The starting design is a 92-residue minibinder that lies against an AMP-binding protein from Bacillota, mainly through its first and fifth helices. The target sequence may represent one domain of the protein.

Target: MVDIFEEQVRKNPNNIAVIYEKERLTYRELNEKANILAQKLRGMGIKPDDFVAIAAQKSLEMVIGILGVIKAGGAYVPIDPKYPQERILYILSDCKPKSFINI

Starting design: SSYSAYERYMRELRSFNAKVFLIAATAYYNPERAKEFRGVSFEEFVEKIEALAREQGLGEDFEKFKNDPRFIRVLRATYSLFFGPDAFLASR

The two are predicted to dock like this:
């Protein structure tokens, strides 16, 4: 089996994968949204092991964003948008990400 | 060929990383399950993730990828995000 994640989604598309507060995502919704981001990242030239910084707060959109980076083969680096700017700049200078995603 | 085998391995690894991230995220967003991860070390986190993966029939995949640095990197980022001592998504 080449793609364990896609096969599981195919088997249980309407099952709830994650719930946060009063929001939920099924496996199909999560997979569709993450694949859109993954395709965009690959189109921008992201290679396996490239760092992709992702600024996000706790949300279902964060789950989608991170999953998209992983599906593209990248190494995600989470950034709390509430960090002081100097801390964010330090993280970016240290990992030198190929892309930055603000959710 | 070796090129085809490499591409197959990398596709399987990306899919497995996606599954492992989702396992961790699902646990984090479920308050009852998230309590089981309170205060865990990275090693304890990995043990718990392995157990959950095995419950889903992914034990052989875990053995296949457990020493791959690309898998370990995703695990460490995920631990830091959700459950590490300085996790920025920690709930109160």
């Amino acid at each position: 089996m080449v793609d364990i994640f896609e096969e599981q989604v195919r088997k249980n598309p309407n099952n709830i994968a994650v719930i946060y507060e009063k929001e939920r995502l099924t496996y199909r919704e999560l997979n569709e949204k993450a694949n859109i981001l993954a395709q965009k990242l690959r189109g921008m030239g992201i290679k396996p092991d490239d760092f992709v910084a992702i600024a996000a707060q706790k949300s279902l959109e964060m789950v989608i964003g991170i999953l998209g980076v992983i599906k593209a083969g990248g190494a995600y680096v989470p950034i709390d948008p509430k960090y002081p700017q100097e801390r964010i700049l330090y993280i970016l200078s240290d990992c030198k990400p190929k892309s930055f995603i603000n959710i | 060929s070796s090129y085809s085998a490499y591409e197959r391995y990398m596709r399987e690894l990306r899919s497995f990383n996606a599954k492992v991230f989702l396992i961790a995220a699902t646990a984090y967003y479920n308050p009852e399950r998230a309590k089981e991860f309170r205060g865990v070390s990275f090693e304890e986190f990995v043990e718990k993730i392995e157990a959950l993966a095995r419950e889903q029939g992914l034990g052989e995949d875990f053995e296949k990828f457990k020493n791959d640095p690309r898998f370990i990197r995703v695990l460490r980022a995920t631990y830091s995000l959700f459950f590490g001592p300085d996790a920025f998504l920690a709930s109160r």

All structures and binding effects here are model predictions, not experimental findings.

Binder helix 1 sets F21 among the target's V63, I66, L67, I70 and Y76, while binder S15 hydrogen-bonds to the target backbone at I4 and F5. Helix 5 runs past the target's Y76, P78 and M62. Every mutation is in the binder, and each candidate is compared with the template, the best design so far.

The F21W mutation seems to hurt predicted binding badly. Phenylalanine sits in the hydrophobic patch around the target's V63 and I70, whereas the tryptophan candidate has no reliable pose. The larger indole probably does not fit.

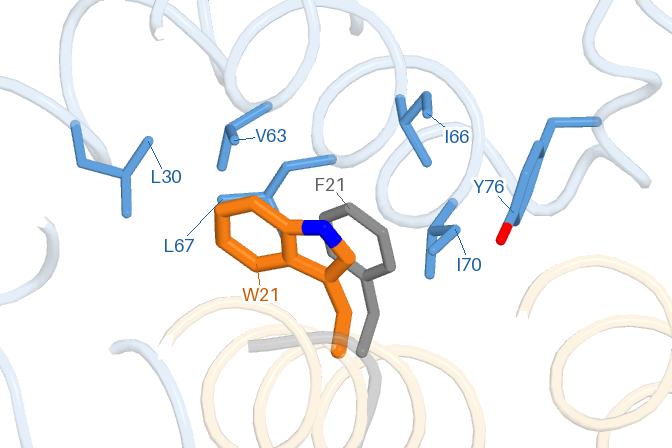
F21W laid onto the earlier pose near the target's V63, I66, L67 and I70, with the old side chain gray, the new one orange and target residues blue. In every panel, a dashed line is a polar contact in that particular model; the discussion ignores those that don't recur across predictions.

With R73V, predicted binding goes down sharply. Arginine in helix 5 forms a salt bridge with the target's D49 and lies against F51 and A75. Valine only grazes A75, so the loss of both reach and charge is the likely cost.

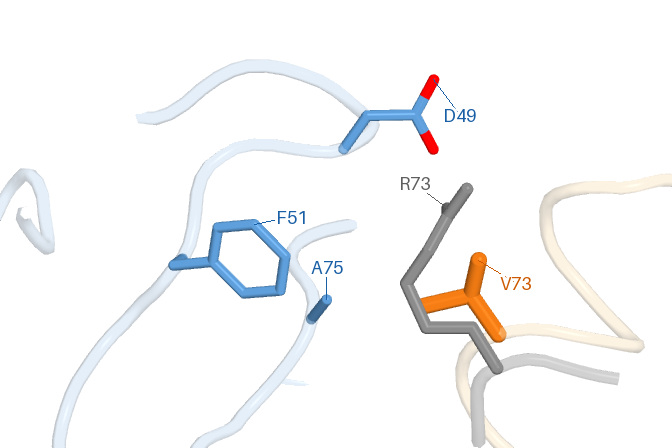
R73V with the target's D49, F51 and A75.

The V74F variant outperforms the template in predicted binding. Valine hardly reaches the target's I70 and Y76, while phenylalanine rests against both, plausibly covering more of their hydrophobic surface. A salt bridge also appears between binder D86 and target R87. V74F is carried forward.

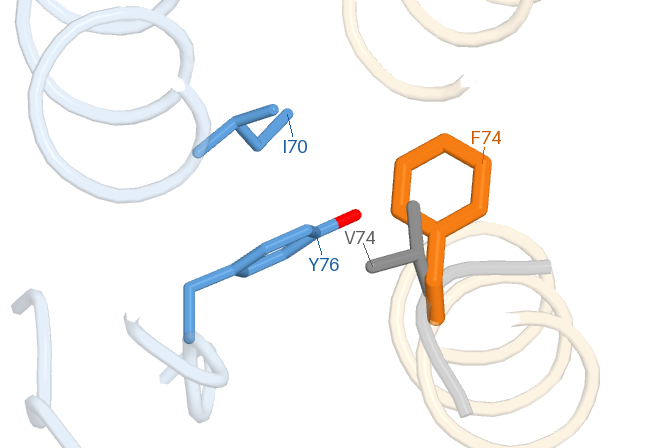
V74F with the target's I70 and Y76.

The F82M/F88I pair seems very damaging to modelled binding. In the template, F82 meets the target's M62, and loop residue F88 meets its K58 and D80. With both rings gone, no dependable pose emerges, and the blame cannot be assigned to either mutation.

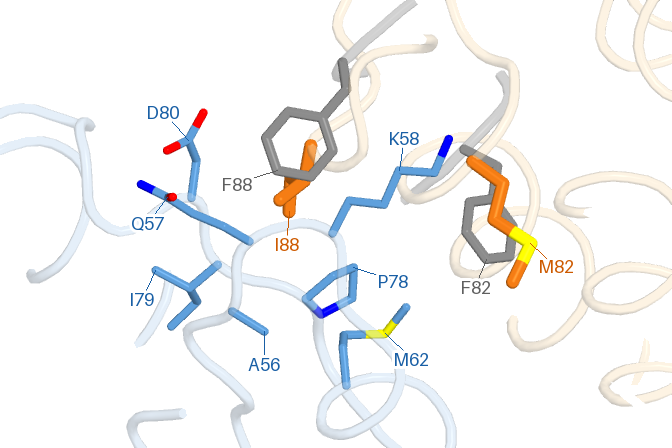
F82M/F88I near the target's K58, M62, P78 and D80.

If A18I is made in helix 1, computed binding drops steeply. Alanine touches the target's F5, and isoleucine also reaches L67, I70 and K71. However, binder S15 loses its hydrogen bond to the backbone of target F5, suggesting that the branched side chain disturbs how the helix sits.

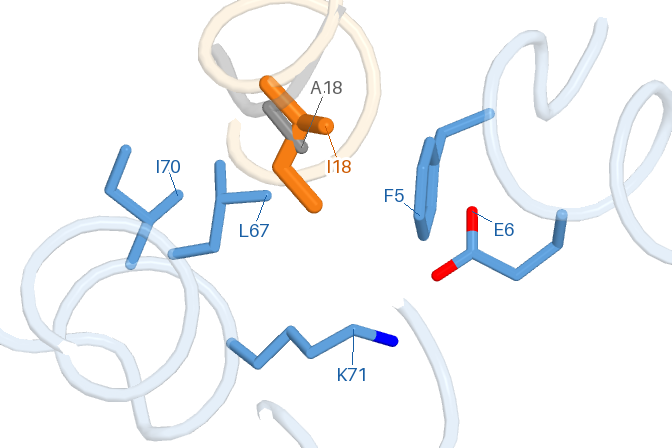
A18I with the target's F5, L67, I70 and K71.

The S15K variant falls far below the template in predicted binding. Serine hydrogen-bonds to the target's E6 and to its backbone at I4 and F5, while lysine merely brushes D3. Despite the acidic neighbors, this spot appears to need a short hydroxyl more than a positive charge.

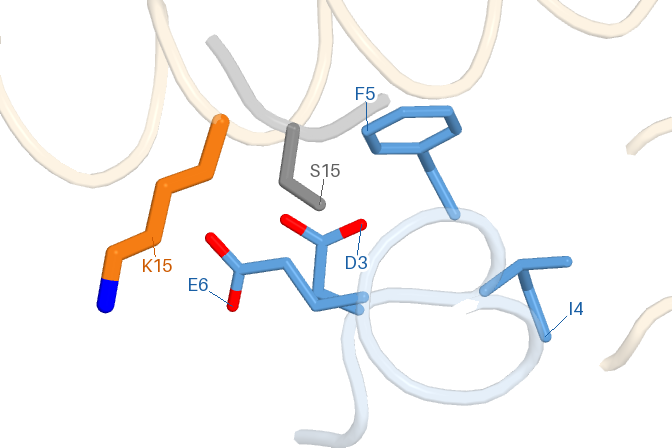
S15K with the target's D3, I4, F5 and E6.

R70Y/F74Y seems to weaken predicted binding severely. The template has R70 against the target's D49 and F74 against its I70 and Y76, but the double mutant cannot be placed with confidence. Removing a charge near D49 or adding a hydroxyl to a hydrophobic contact could each be responsible.

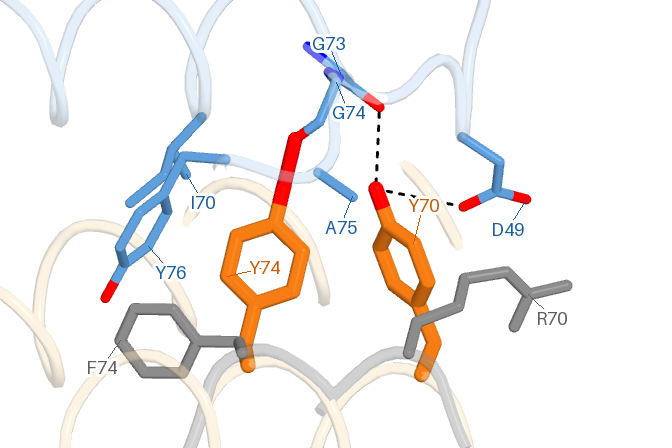
R70Y/F74Y near the target's D49, I70 and Y76.

With R14I, expected binding goes down. Isoleucine keeps arginine's contact with the target's G73, adds one with K71 and removes a like charge near target R42. That looks favorable, so the local contacts do not explain the result. Farther away, the salt bridge from binder D86 to target R87 is lost.

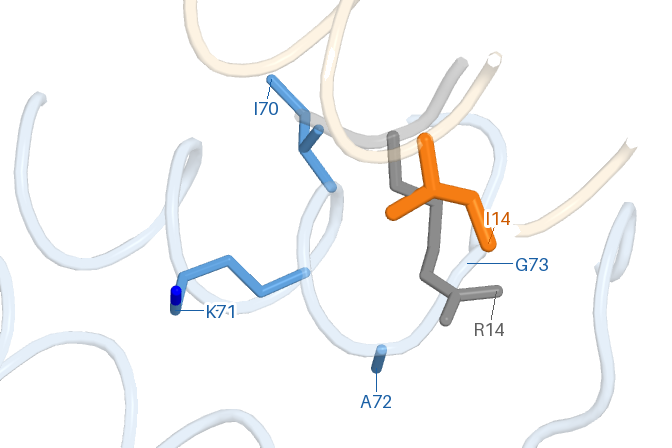
R14I with the target's K71 and G73.

The L22F variant underperforms the template by a wide margin in modelled binding. Leucine nestles against the target's F5 and L30. Phenylalanine keeps F5 but trades L30 for A17 and Y27, and binder S15 loses its hydrogen bonds to the target backbone. As with A18I, extra bulk seems to unseat that anchor.

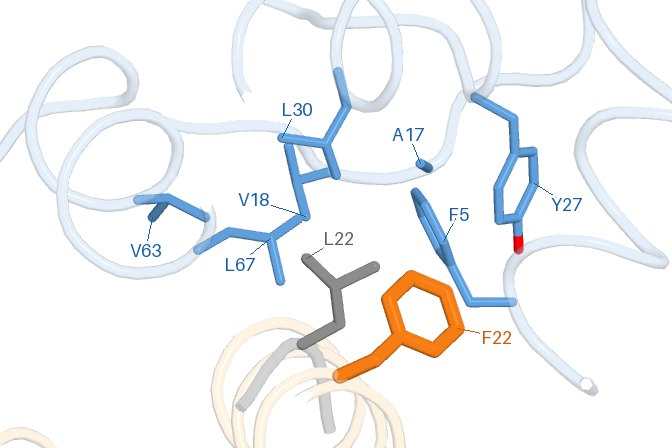
L22F with the target's F5, A17, Y27 and L30.

A77V seems to do little to predicted binding. Valine extends alanine's contact with the target's Y76 to include P78, but neighboring binder T78 loses its backbone hydrogen bond to Y76. Gains and losses may cancel, and the template keeps alanine.

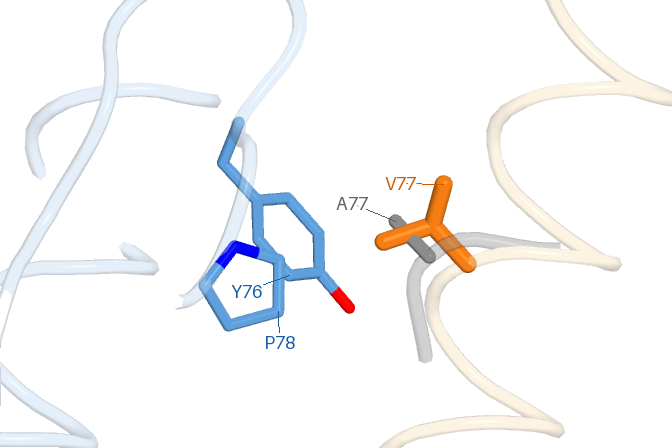
A77V with the target's Y76 and P78.

If D61Y is made in helix 4, predicted binding goes up. Both residues touch the target's I4, but tyrosine also hydrogen-bonds to the backbone of M1, and binder R8, R11 and F16 gain contacts with target V2 and I4. An aromatic ring probably suits this nonpolar neighbor better than a carboxylate does. D61Y joins V74F in the template.

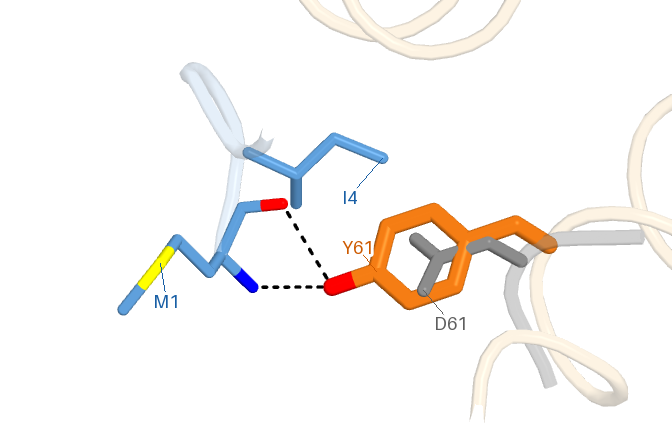
D61Y with the target's M1 and I4.

The A77W/T78I variant trails the template badly in computed binding. A77 lies against the target's Y76, and T78 hydrogen-bonds to that residue through both backbone and side chain. The candidate has no credible pose, which could reflect tryptophan's bulk, the missing hydroxyl or both.

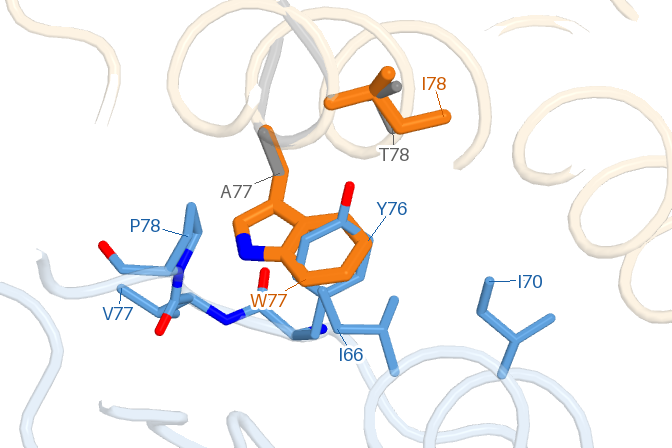
A77W/T78I laid onto the earlier pose near the target's I70, Y76 and P78.

F74N seems to leave predicted binding about where it is. Asparagine gives up most of the ring's contact with the target's I70 and Y76, while hydrogen bonds appear elsewhere, including from binder Y28 to target K58. These may compensate, but the result cautions against crediting hydrophobic coverage alone for the V74F gain. F74 stays.

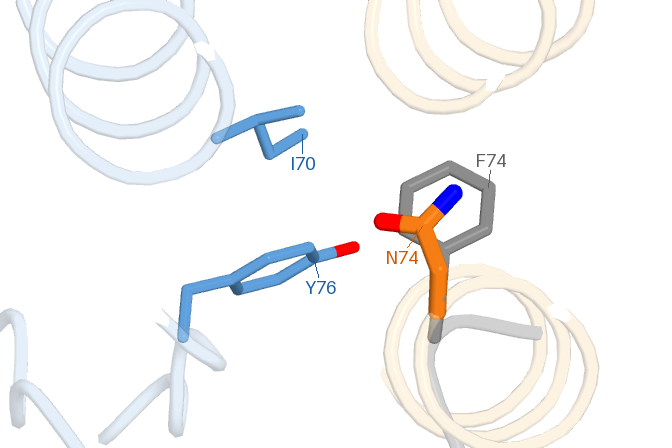
F74N with the target's I70 and Y76.

With A77K, modelled binding declines. Lysine retains contact with the target's Y76 and adds a hydrogen bond to its backbone, but binder R11 loses its hold on target V2 and D3. Since alanine and valine both work here, a long charged side chain may simply be a poor match.

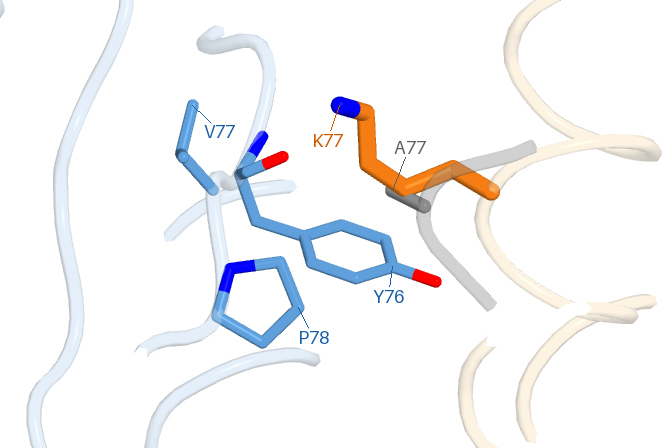
A77K with the target's Y76, V77 and P78.

The F21L/Y29F variant surpasses the template in predicted binding. Leucine keeps the target's V63, I66 and I70, exchanging Y76 for L67. At binder position 29, removing the hydroxyl sacrifices a hydrogen bond to the backbone of target S59, but the ring keeps V18, Y20, K58 and V63 and now also meets I19, S59, L60 and M62. Snugger nonpolar packing is a plausible cause, though neither mutation is tested alone. Both are carried forward.

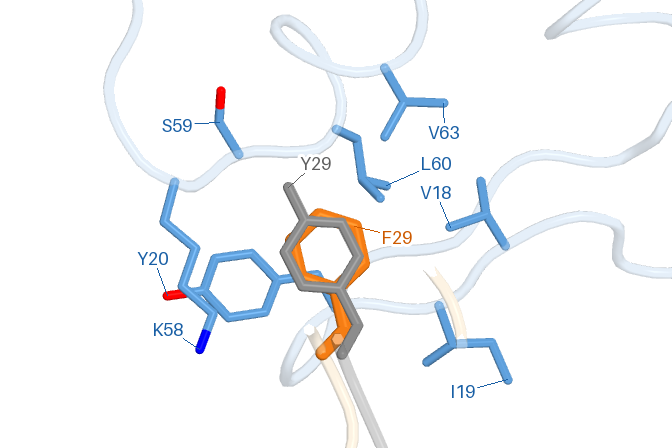
Y29F, from the F21L/Y29F candidate, with the target's V18, I19, Y20, K58, S59, L60 and V63.

L21G seems to undermine predicted binding heavily. Leucine fills the patch formed by the target's V63, I66, L67 and I70, whereas glycine scarcely contacts I70 and Y76. The pose shifts, and binder R11 loses its salt bridge to target D3. Glycine likely leaves a cavity and may also loosen the helix.

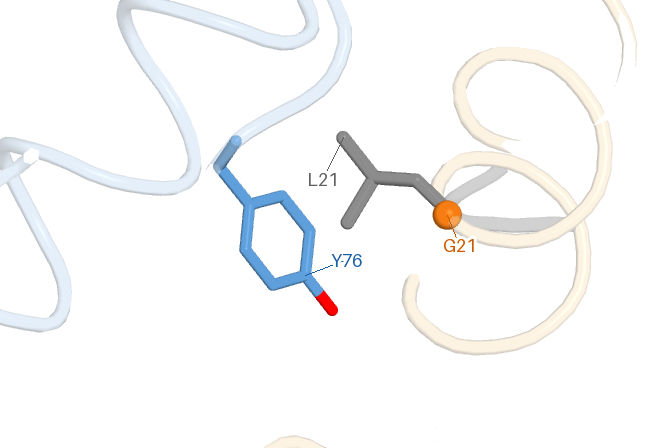
L21G near the target's Y76, with the old binder laid onto the new pose.

If Y28F is made, expected binding stays roughly level. Either ring rests against the target's K58 and M62, so the hydroxyl appears dispensable. The template keeps tyrosine.

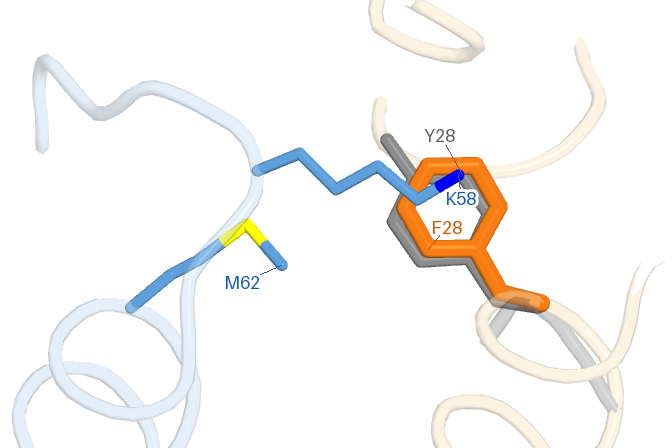
Y28F with the target's K58 and M62.

The best design overall carries F21L/Y29F/D61Y/V74F. It is predicted to bind far better than the starting design, with a confidently modelled interface.

Final design: SSYSAYERYMRELRSFNAKVLLIAATAYFNPERAKEFRGVSFEEFVEKIEALAREQGLGEYFEKFKNDPRFIRFLRATYSLFFGPDAFLASR

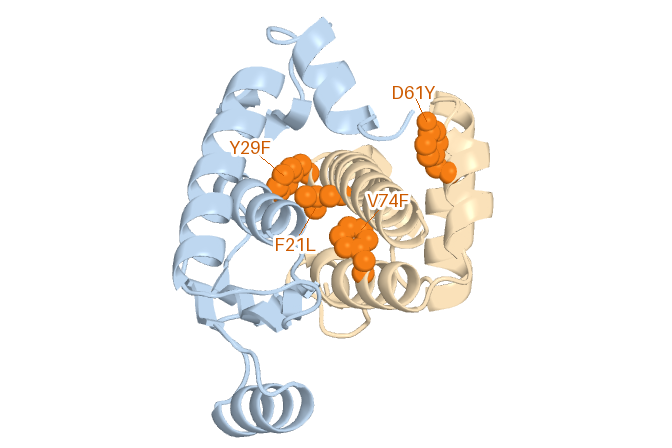
The whole final complex, with the target pale blue, the binder pale orange and side chains that differ from the start shown as orange spheres.

Against this target, the predictions favor a closely fitted hydrophobic core on binder helix 1. Position 21 needs a leucine- or phenylalanine-sized side chain for the patch around the target's V63, I66, L67 and I70, with tryptophan and glycine both faring poorly. Leucine there works well together with phenylalanine at 29, which faces the target's V18, Y20 and V63. Near the target's F5, the binder does best with alanine at 18, leucine at 22 and a serine at 15 that can hydrogen-bond to the backbone.

Around that core, the predictions favor tyrosine at binder position 61 beside the target's M1 and I4, and arginine at 14 and 73. Position 77 suits a small side chain against target Y76, position 74 accepts phenylalanine or asparagine, and position 28 takes either tyrosine or phenylalanine. Binder R70, T78, F82 and F88 are safest retained, though the evidence comes only from paired mutations. The main things to avoid are added bulk at 15, 18 and 22, an emptied or overfilled position 21, and lysine at 77.